# Shaping a nanobody against an endonuclease domain-containing protein

The starting design is a nanobody that sets all three CDR loops against an endonuclease domain-containing protein from Alphaproteobacteria.

Target sequence: MYEFAKAMRNDPTDAEYRLWYHLSNRQLLNHKFRRQHPIPPYIVDFCCIEKKIIIELDGGQHAEDGHAIYDKKRDEFLKNAGYDVIRFWNQEVMKNIDSVIETILYKLEHKY

Starting nanobody: QVQLVESGGGPVEAGGSLRLSCAASGRTIDNYSLAWFRQAPGKEREFLSVLIWITGRTSIADSVKGRFTMSRDPAKITVYLQMNGLKPEDTAVYYCAASQRVGLPGMDKPESYDDWGQGTQVTVSS

Co-folded model of the target and the binder:
């Protein structure tokens, strides 16, 4: 598992760590986010259980048909379980973290 | 799958203005980025602008900055491209595109987008 992450061109750990720095310790409106949270059969990058918000980071090969089908099935499952799924590009997190935080705050303020 | 329908294209004289519309339907786009591209005959699709739907934040390509502006109307679930100071080289088919990924940087590539409209023709006469 860990060995394969190092082989990827866009290391998802960098963006995940950068966003986690801002989500952890209830920093955003006193809401608790969890990292690498299981919602079987999936594991999501970040989750706020209280608000039913899932945050996913993507640096992958979007144009591949397999990725599109997998993402669609994953999203439908998570949405049917009541979650709001937000996907950010890794580059948005790395280059525009303030915009990412603004988006998440908007979702936290407008979701009960 | 988001359905995208562009409108507002047509002939226009050089120096004129047009506003293109792209109405979105089929599912909620709260967590989407929406973009405008154009394609002149024999050329690759050229990125023009991208907008994060939920916040309305935009980025615009340097080549059209100052002339083109992207905006949205949440009530109509529609994005717009306001084009001013049109030139013959702006002649192209204009496409609306949608991505399930939120972000402005790196969104200049067509492969970043999941759904595309059929396009609307803009023809600028000299």
């Amino acid at each position: 598992m860990y060995e394969f992450a190092k082989a990827m061109r866009n290391d998802p750990t960098d963006a995940e760590y950068r966003l986690w720095y801002h989500l952890s310790n209830r920093q955003l409106l006193n809401h608790k986010f969890r990292r690498q949270h299981p919602i079987p059969p999936y594991i999501v990058d970040f989750c706020c259980i209280e608000k039913k918000i899932i945050i996913e980071l993507d640096g992958g090969q979007h144009a591949e048909d397999g990725h599109a089908i997998y993402d669609k099935k994953r999203d439908e499952f998570l949405k049917n379980a009541g979650y709001d799924v937000i996907r950010f590009w890794n580059q948005e997190v790395m280059k525009n973290i303030d915009s990412v935080i603004e988006t998440i705050l908007y979702k936290l303020e407008h979701k009960y | 799958q988001v359905q995208l329908v562009e409108s507002g294209g047509g002939p226009v004289e050089a120096g004129g203005s047009l506003r293109l519309s792209c109405a979105a339907s089929g599912r909620t786009i709260d967590n989407y980025s929406l973009a405008w591209f154009r394609q002149a005959p024999g050329k690759e699709r050229e990125f023009l602008s991208v907008l994060i739907w939920i916040t309305g934040r935009t980025s615009i390509a340097d080549s059209v900055k100052g002339r083109f502006t992207m905006s949205r109307d949440p009530a109509k679930i529609t994005v717009y491209l306001q084009m001013n100071g049109l030139k013959p080289e702006d002649t192209a088919v204009y496409y609306c595109a949608a991505s399930q990924r939120v972000g402005l940087p790196g969104m200049d590539k067509p492969e970043s987008y999941d759904d595309w409209g059929q396009g609307t023709q803009v023809t600028v006469s000299s």

Numbering runs sequentially along each chain and follows no antibody scheme. In CDR1, N31 hydrogen-bonds to target D84, K107 and the V85 backbone. In CDR2, I54, T55 and R57 lie along the target helix that carries S99 to K107. In CDR3, R101 reaches target D58 and W89, V102 pairs backbones with a target strand, and P105 rests near target E92.

Every structure and outcome here comes from computation, so each is a plausible prediction that no measurement has checked.

## Round 1

Q: What comes of changing the nanobody's R to Y at position 101 and E to L at position 111?

A: The pair is superior by the score and becomes the incumbent. Y101 trades salt bridges to target D58 and D71 for a hydrogen bond to D58, and adds contact with F88. Removing a positive charge beside target R87 may help, but neither substitution is isolated. Position 111 loses a faint touch on target H62.

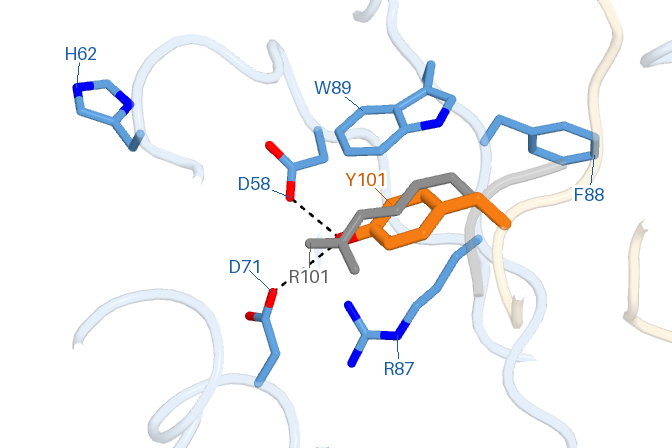
R to Y at position 101, with the old side chain gray, the new one orange, and target residues including D58, R87 and W89 blue. Here and below, any dashes link polar atoms that lie close in one sampled model; the text counts only contacts that most of the models share.

## Round 2

Q: How does V to F at position 102 fare?

A: By the score it is far inferior. F102 keeps valine's contacts and adds target I86, W89 and T103, but binder N31 loses I86 and binder Y101 loses F88. The ring probably crowds its neighbours.

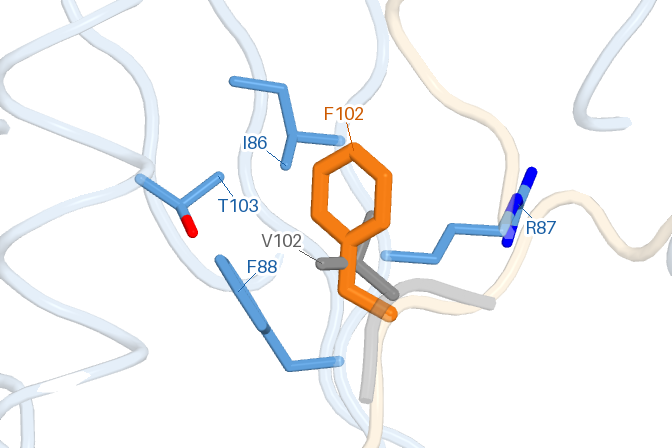
V to F at position 102, with target I86, F88 and T103.

## Round 3

Q: What about Y to R at position 32 with L to E at position 111?

A: This design is superior by the score and takes over as incumbent. Position 32 has no lasting target contact either way, while the restored E111 meets target A63. Elsewhere, binder R27 gains a salt bridge to target E76, and binder T55 and Q100 meet target T103 and Y70. Either substitution could be responsible.

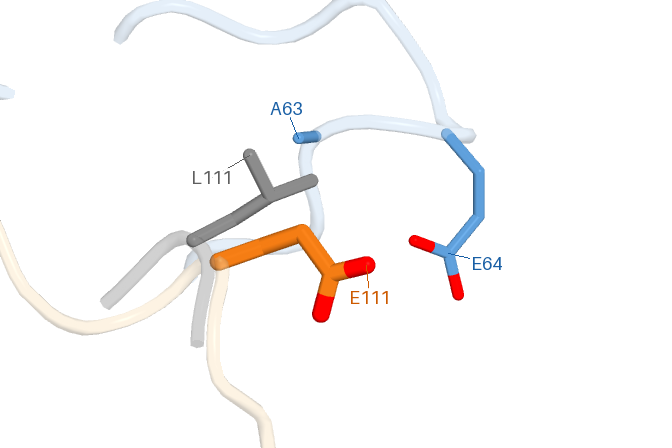
L to E at position 111, with target A63 and E64.

## Round 4

Q: What follows from N to Q at position 31 and L to M at position 104?

A: The result is inferior by the score. The longer Q31 still bonds to target D84 and V85 but loses K107 and I86. M104 only grazes target E92, where leucine makes a backbone hydrogen bond. Both losses may matter.

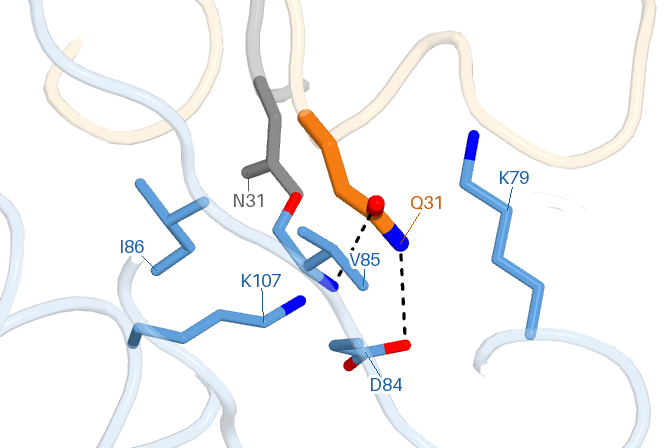
N to Q at position 31, with target D84, V85 and K107.

## Round 5

Q: And N to D at position 31 with R to L at position 32?

A: It is far inferior by the score. D31 abandons asparagine's contacts for a salt bridge to target K79, while position 32 stays off the target. Aspartate lacks the amide's hydrogen-bond donor and may be repelled by target D84, though L32 could contribute.

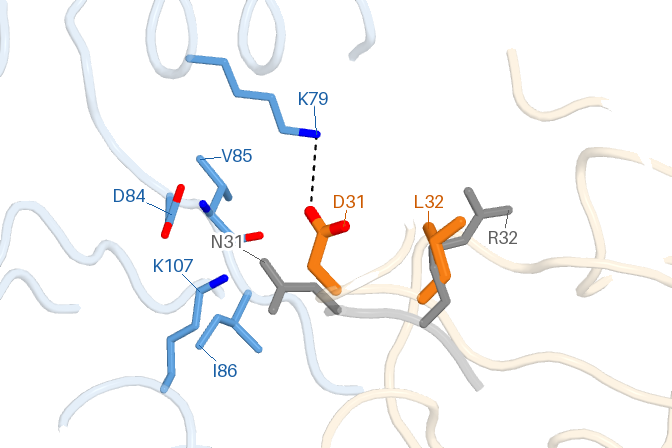
N to D at position 31 and R to L at position 32, with target K79 and D84.

## Round 6

Q: What does N to V at position 31 do alone?

A: It leaves the design far inferior by the score, with no reliable placement on the target. Valine's side chain cannot reproduce the hydrogen bonds to target D84, V85 and K107, which suggests that they help anchor the nanobody.

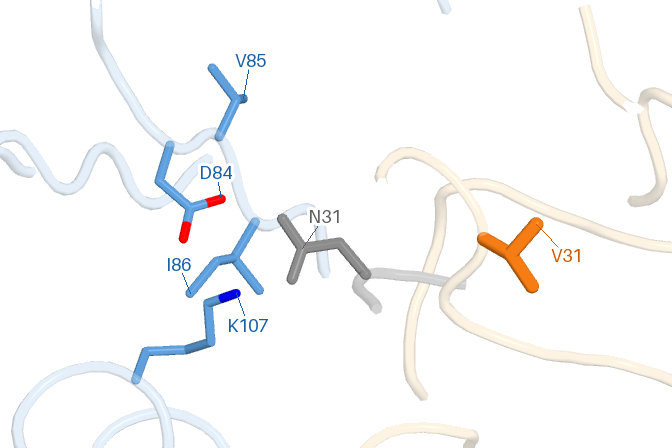
N to V at position 31, overlaid on the incumbent's pose, with target D84, V85 and K107.

## Round 7

Q: How do I to V at position 52 and I to L at position 54 compare with the incumbent?

A: Together they are inferior by the score. V52 loses fleeting contacts with target E92, S99 and T103. L54 keeps target Y106 but exchanges T103 and Y112 for K107, and binder R57 shifts its salt bridge from target E102 to E92. Side-chain shape seems to matter along this helix.

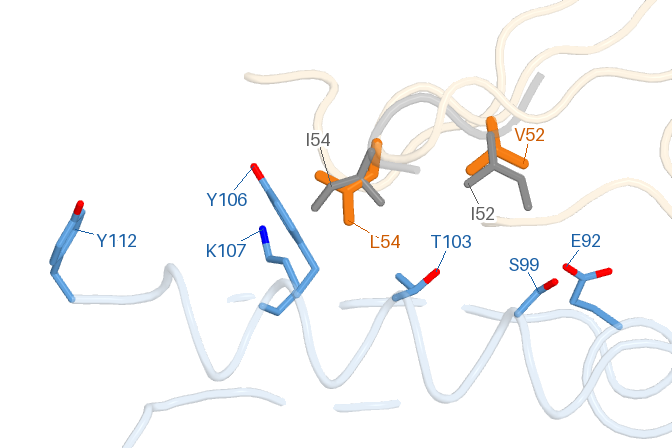
I to V at position 52 and I to L at position 54, with target T103, Y106 and K107.

## Round 8

Q: What happens with N to L at position 31?

A: The variant is inferior by the score. L31 leans against target D84 and K107 without asparagine's hydrogen bonds, and mere contact appears a poor replacement. Why leucine suffers less than valine is unclear.

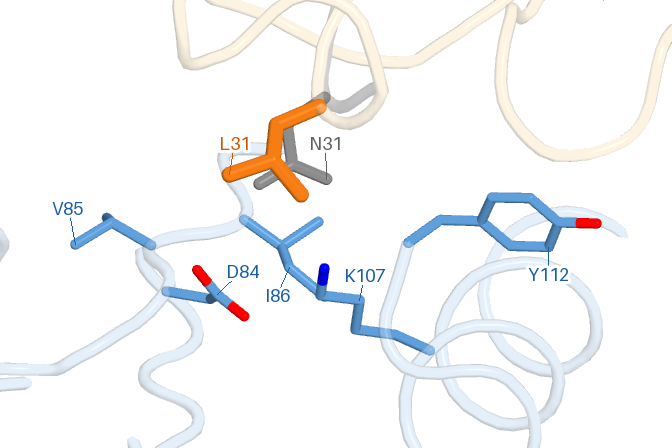
N to L at position 31, with target D84, I86 and K107.

## Round 9

Q: Where does Y to D at position 101 lead?

A: To a design far inferior by the score, whose position on the target is uncertain. Tyrosine lies against target D58, R87, F88 and W89. Aspartate removes that broad surface and would probably bring a like charge close to D58.

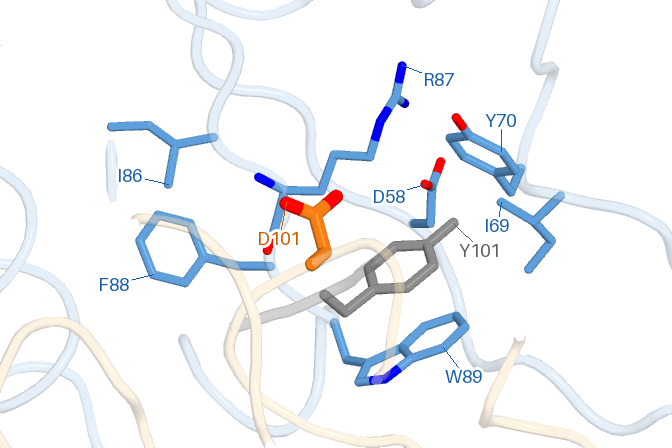
Y to D at position 101, overlaid on the incumbent's pose, with target D58, R87 and W89.

## Round 10

Q: What of Y to H at position 101 plus L to Q at position 104?

A: By the score, the pair is far inferior. Both positions keep their target partners, although binder Q100 loses target Y70 and binder P105 loses target K95 and N96. The contacts do not readily explain so large a drop.

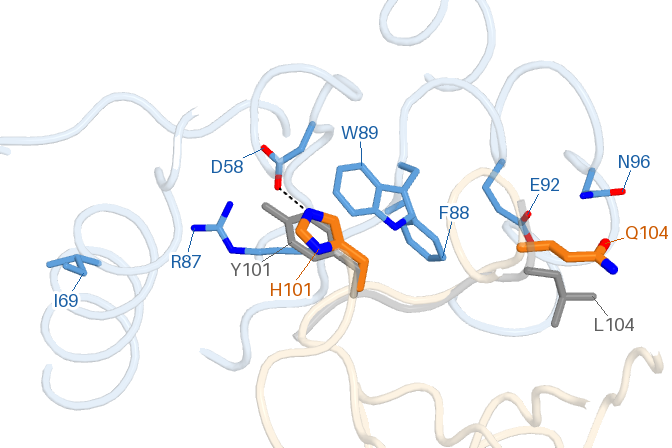
Y to H at position 101 and L to Q at position 104, with target D58, W89 and E92.

## Round 11

Q: How does P to F at position 105 turn out?

A: It is superior by the score and is carried forward as the incumbent. F105 keeps proline's contacts with target E92, K95 and N96 and adds a backbone hydrogen bond to E92. Proline has no backbone NH, so supplying one plausibly explains the gain.

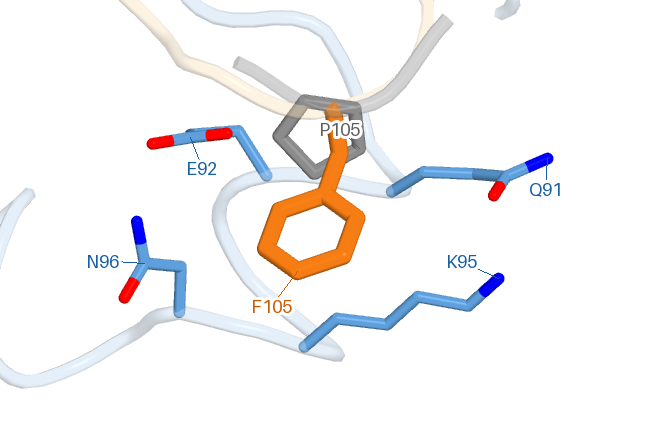
P to F at position 105, with target E92, K95 and N96.

## Round 12

Q: What is the effect of I to F at position 54?

A: The substitution is inferior by the score. F54 stays on target Y106 but leaves T103 for K107, and binder T55 loses T103 too. As with leucine, slipping off T103 may be the cost.

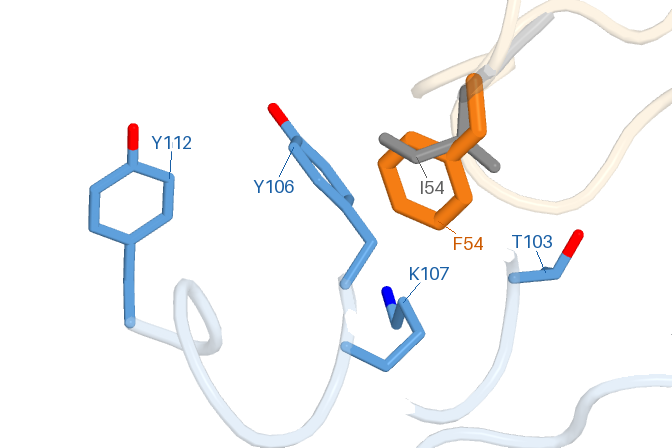
I to F at position 54, with target T103, Y106 and K107.

## Round 13

Q: What about I to R at position 52 with T to H at position 55?

A: The combination is far inferior by the score. Where isoleucine only brushes the target, R52 hydrogen-bonds to S99 and T103 and pairs with E102. H55 trades target T103 for Y106 and bonds to the E102 backbone. These richer contacts do not explain the result, though burying polar groups may cost more than the bonds repay.

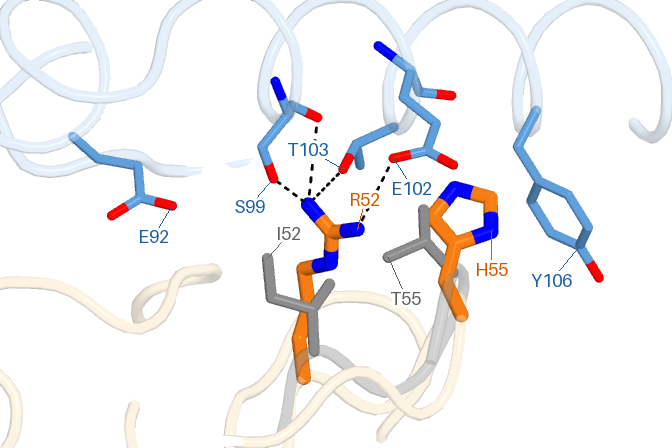
I to R at position 52 and T to H at position 55, with target S99, E102 and T103.

## Round 14

Q: What comes of D to E at position 30 and F to L at position 105?

A: The design is about level by the score, so the incumbent stays. E30 preserves the salt bridge to target K107. L105 exchanges target N96 for Q91 and retains the backbone bond to E92.

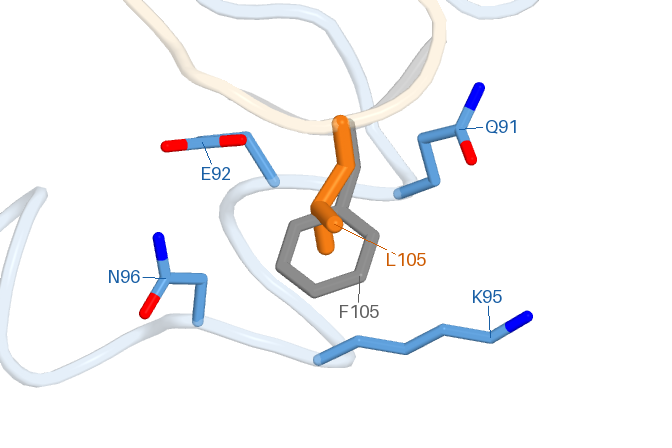
F to L at position 105, with target Q91, E92 and K95.

## Round 15

Q: And Y to W at position 101 with F to Y at position 105?

A: The score is essentially unchanged, and neither substitution is kept. W101 covers the same target residues without the hydrogen bond to D58, hinting that a large ring matters more than that bond. Y105 holds phenylalanine's contacts and adds target Q91.

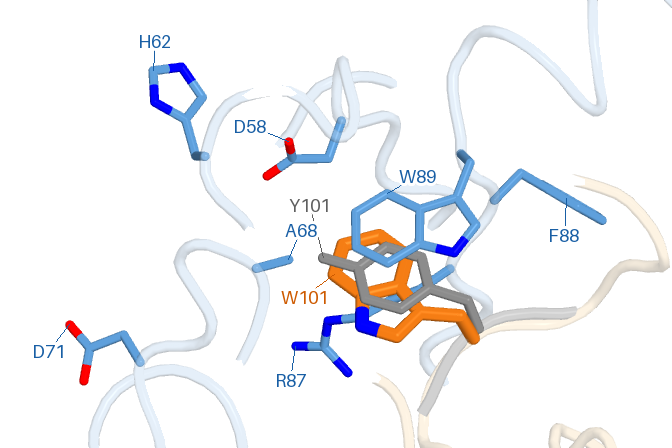
Y to W at position 101, with target D58, R87, F88 and W89.

## Round 16

Q: How do V to Y at position 102 and L to F at position 104 fare?

A: They are far inferior by the score. Y102 extends to target I86 and T103, as phenylalanine does, while binder T55 and R57 lose contacts on the target helix. F104 keeps the backbone bond to target E92. Given round 2, bulk at 102 is the likelier cause.

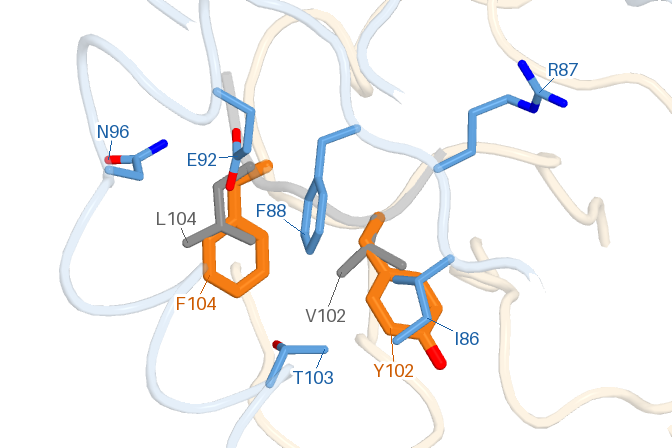
V to Y at position 102 and L to F at position 104, with target I86, E92 and T103.

## Round 17

Q: What does F to K at position 105 do?

A: It roughly ties by the score, leaving the incumbent in place. K105 keeps phenylalanine's contacts, including the backbone bond to target E92, and adds Q91. A ring appears unnecessary here.

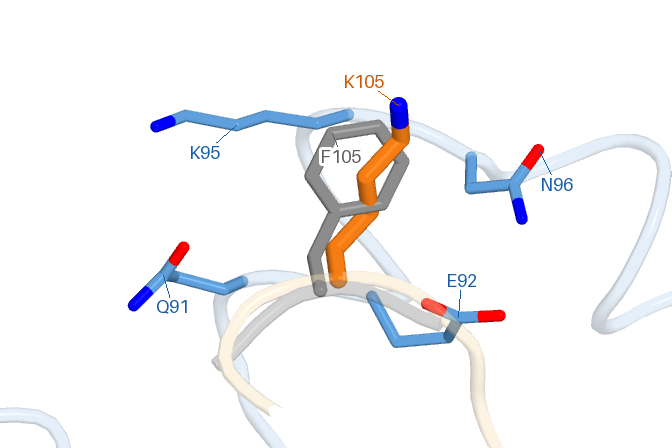
F to K at position 105, with target Q91, E92, K95 and N96.

## What the predictions favor

The best design comes from round 11 and is far superior to the start by the score, with a confidently predicted interface. It carries Y to R at position 32, R to Y at position 101 and P to F at position 105.

Final nanobody: QVQLVESGGGPVEAGGSLRLSCAASGRTIDNRSLAWFRQAPGKEREFLSVLIWITGRTSIADSVKGRFTMSRDPAKITVYLQMNGLKPEDTAVYYCAASQYVGLFGMDKPESYDDWGQGTQVTVSS

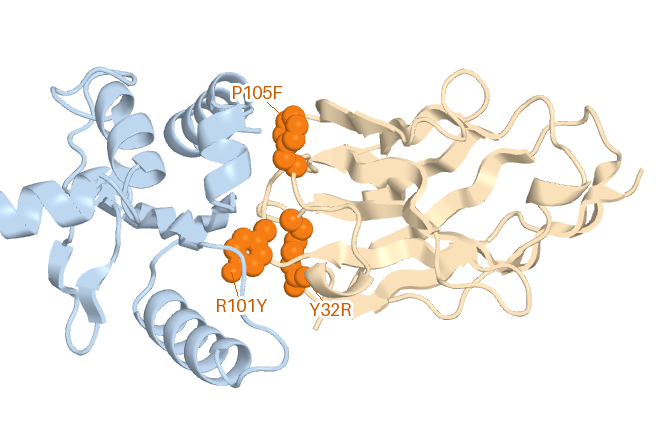
The final complex, with the target pale blue, the binder pale orange and side chains that differ from the start as orange spheres.

The predictions favor asparagine at binder position 31, where its short amide links target D84, V85 and K107. In CDR3 they favor a large aromatic, Y or W, at 101 and a compact valine at 102 against the target strand. Position 105 accepts F, L, Y or K, probably because each offers target E92 a backbone NH. Along the target helix, binder I52, I54 and T55 are preferred to the replacements tried.

The predictions argue against replacing N31, or placing aspartate at 101, a ring at 54 or 102, or proline at 105. They also discourage pairing bulky polar residues at 52 and 55, even when that adds contacts.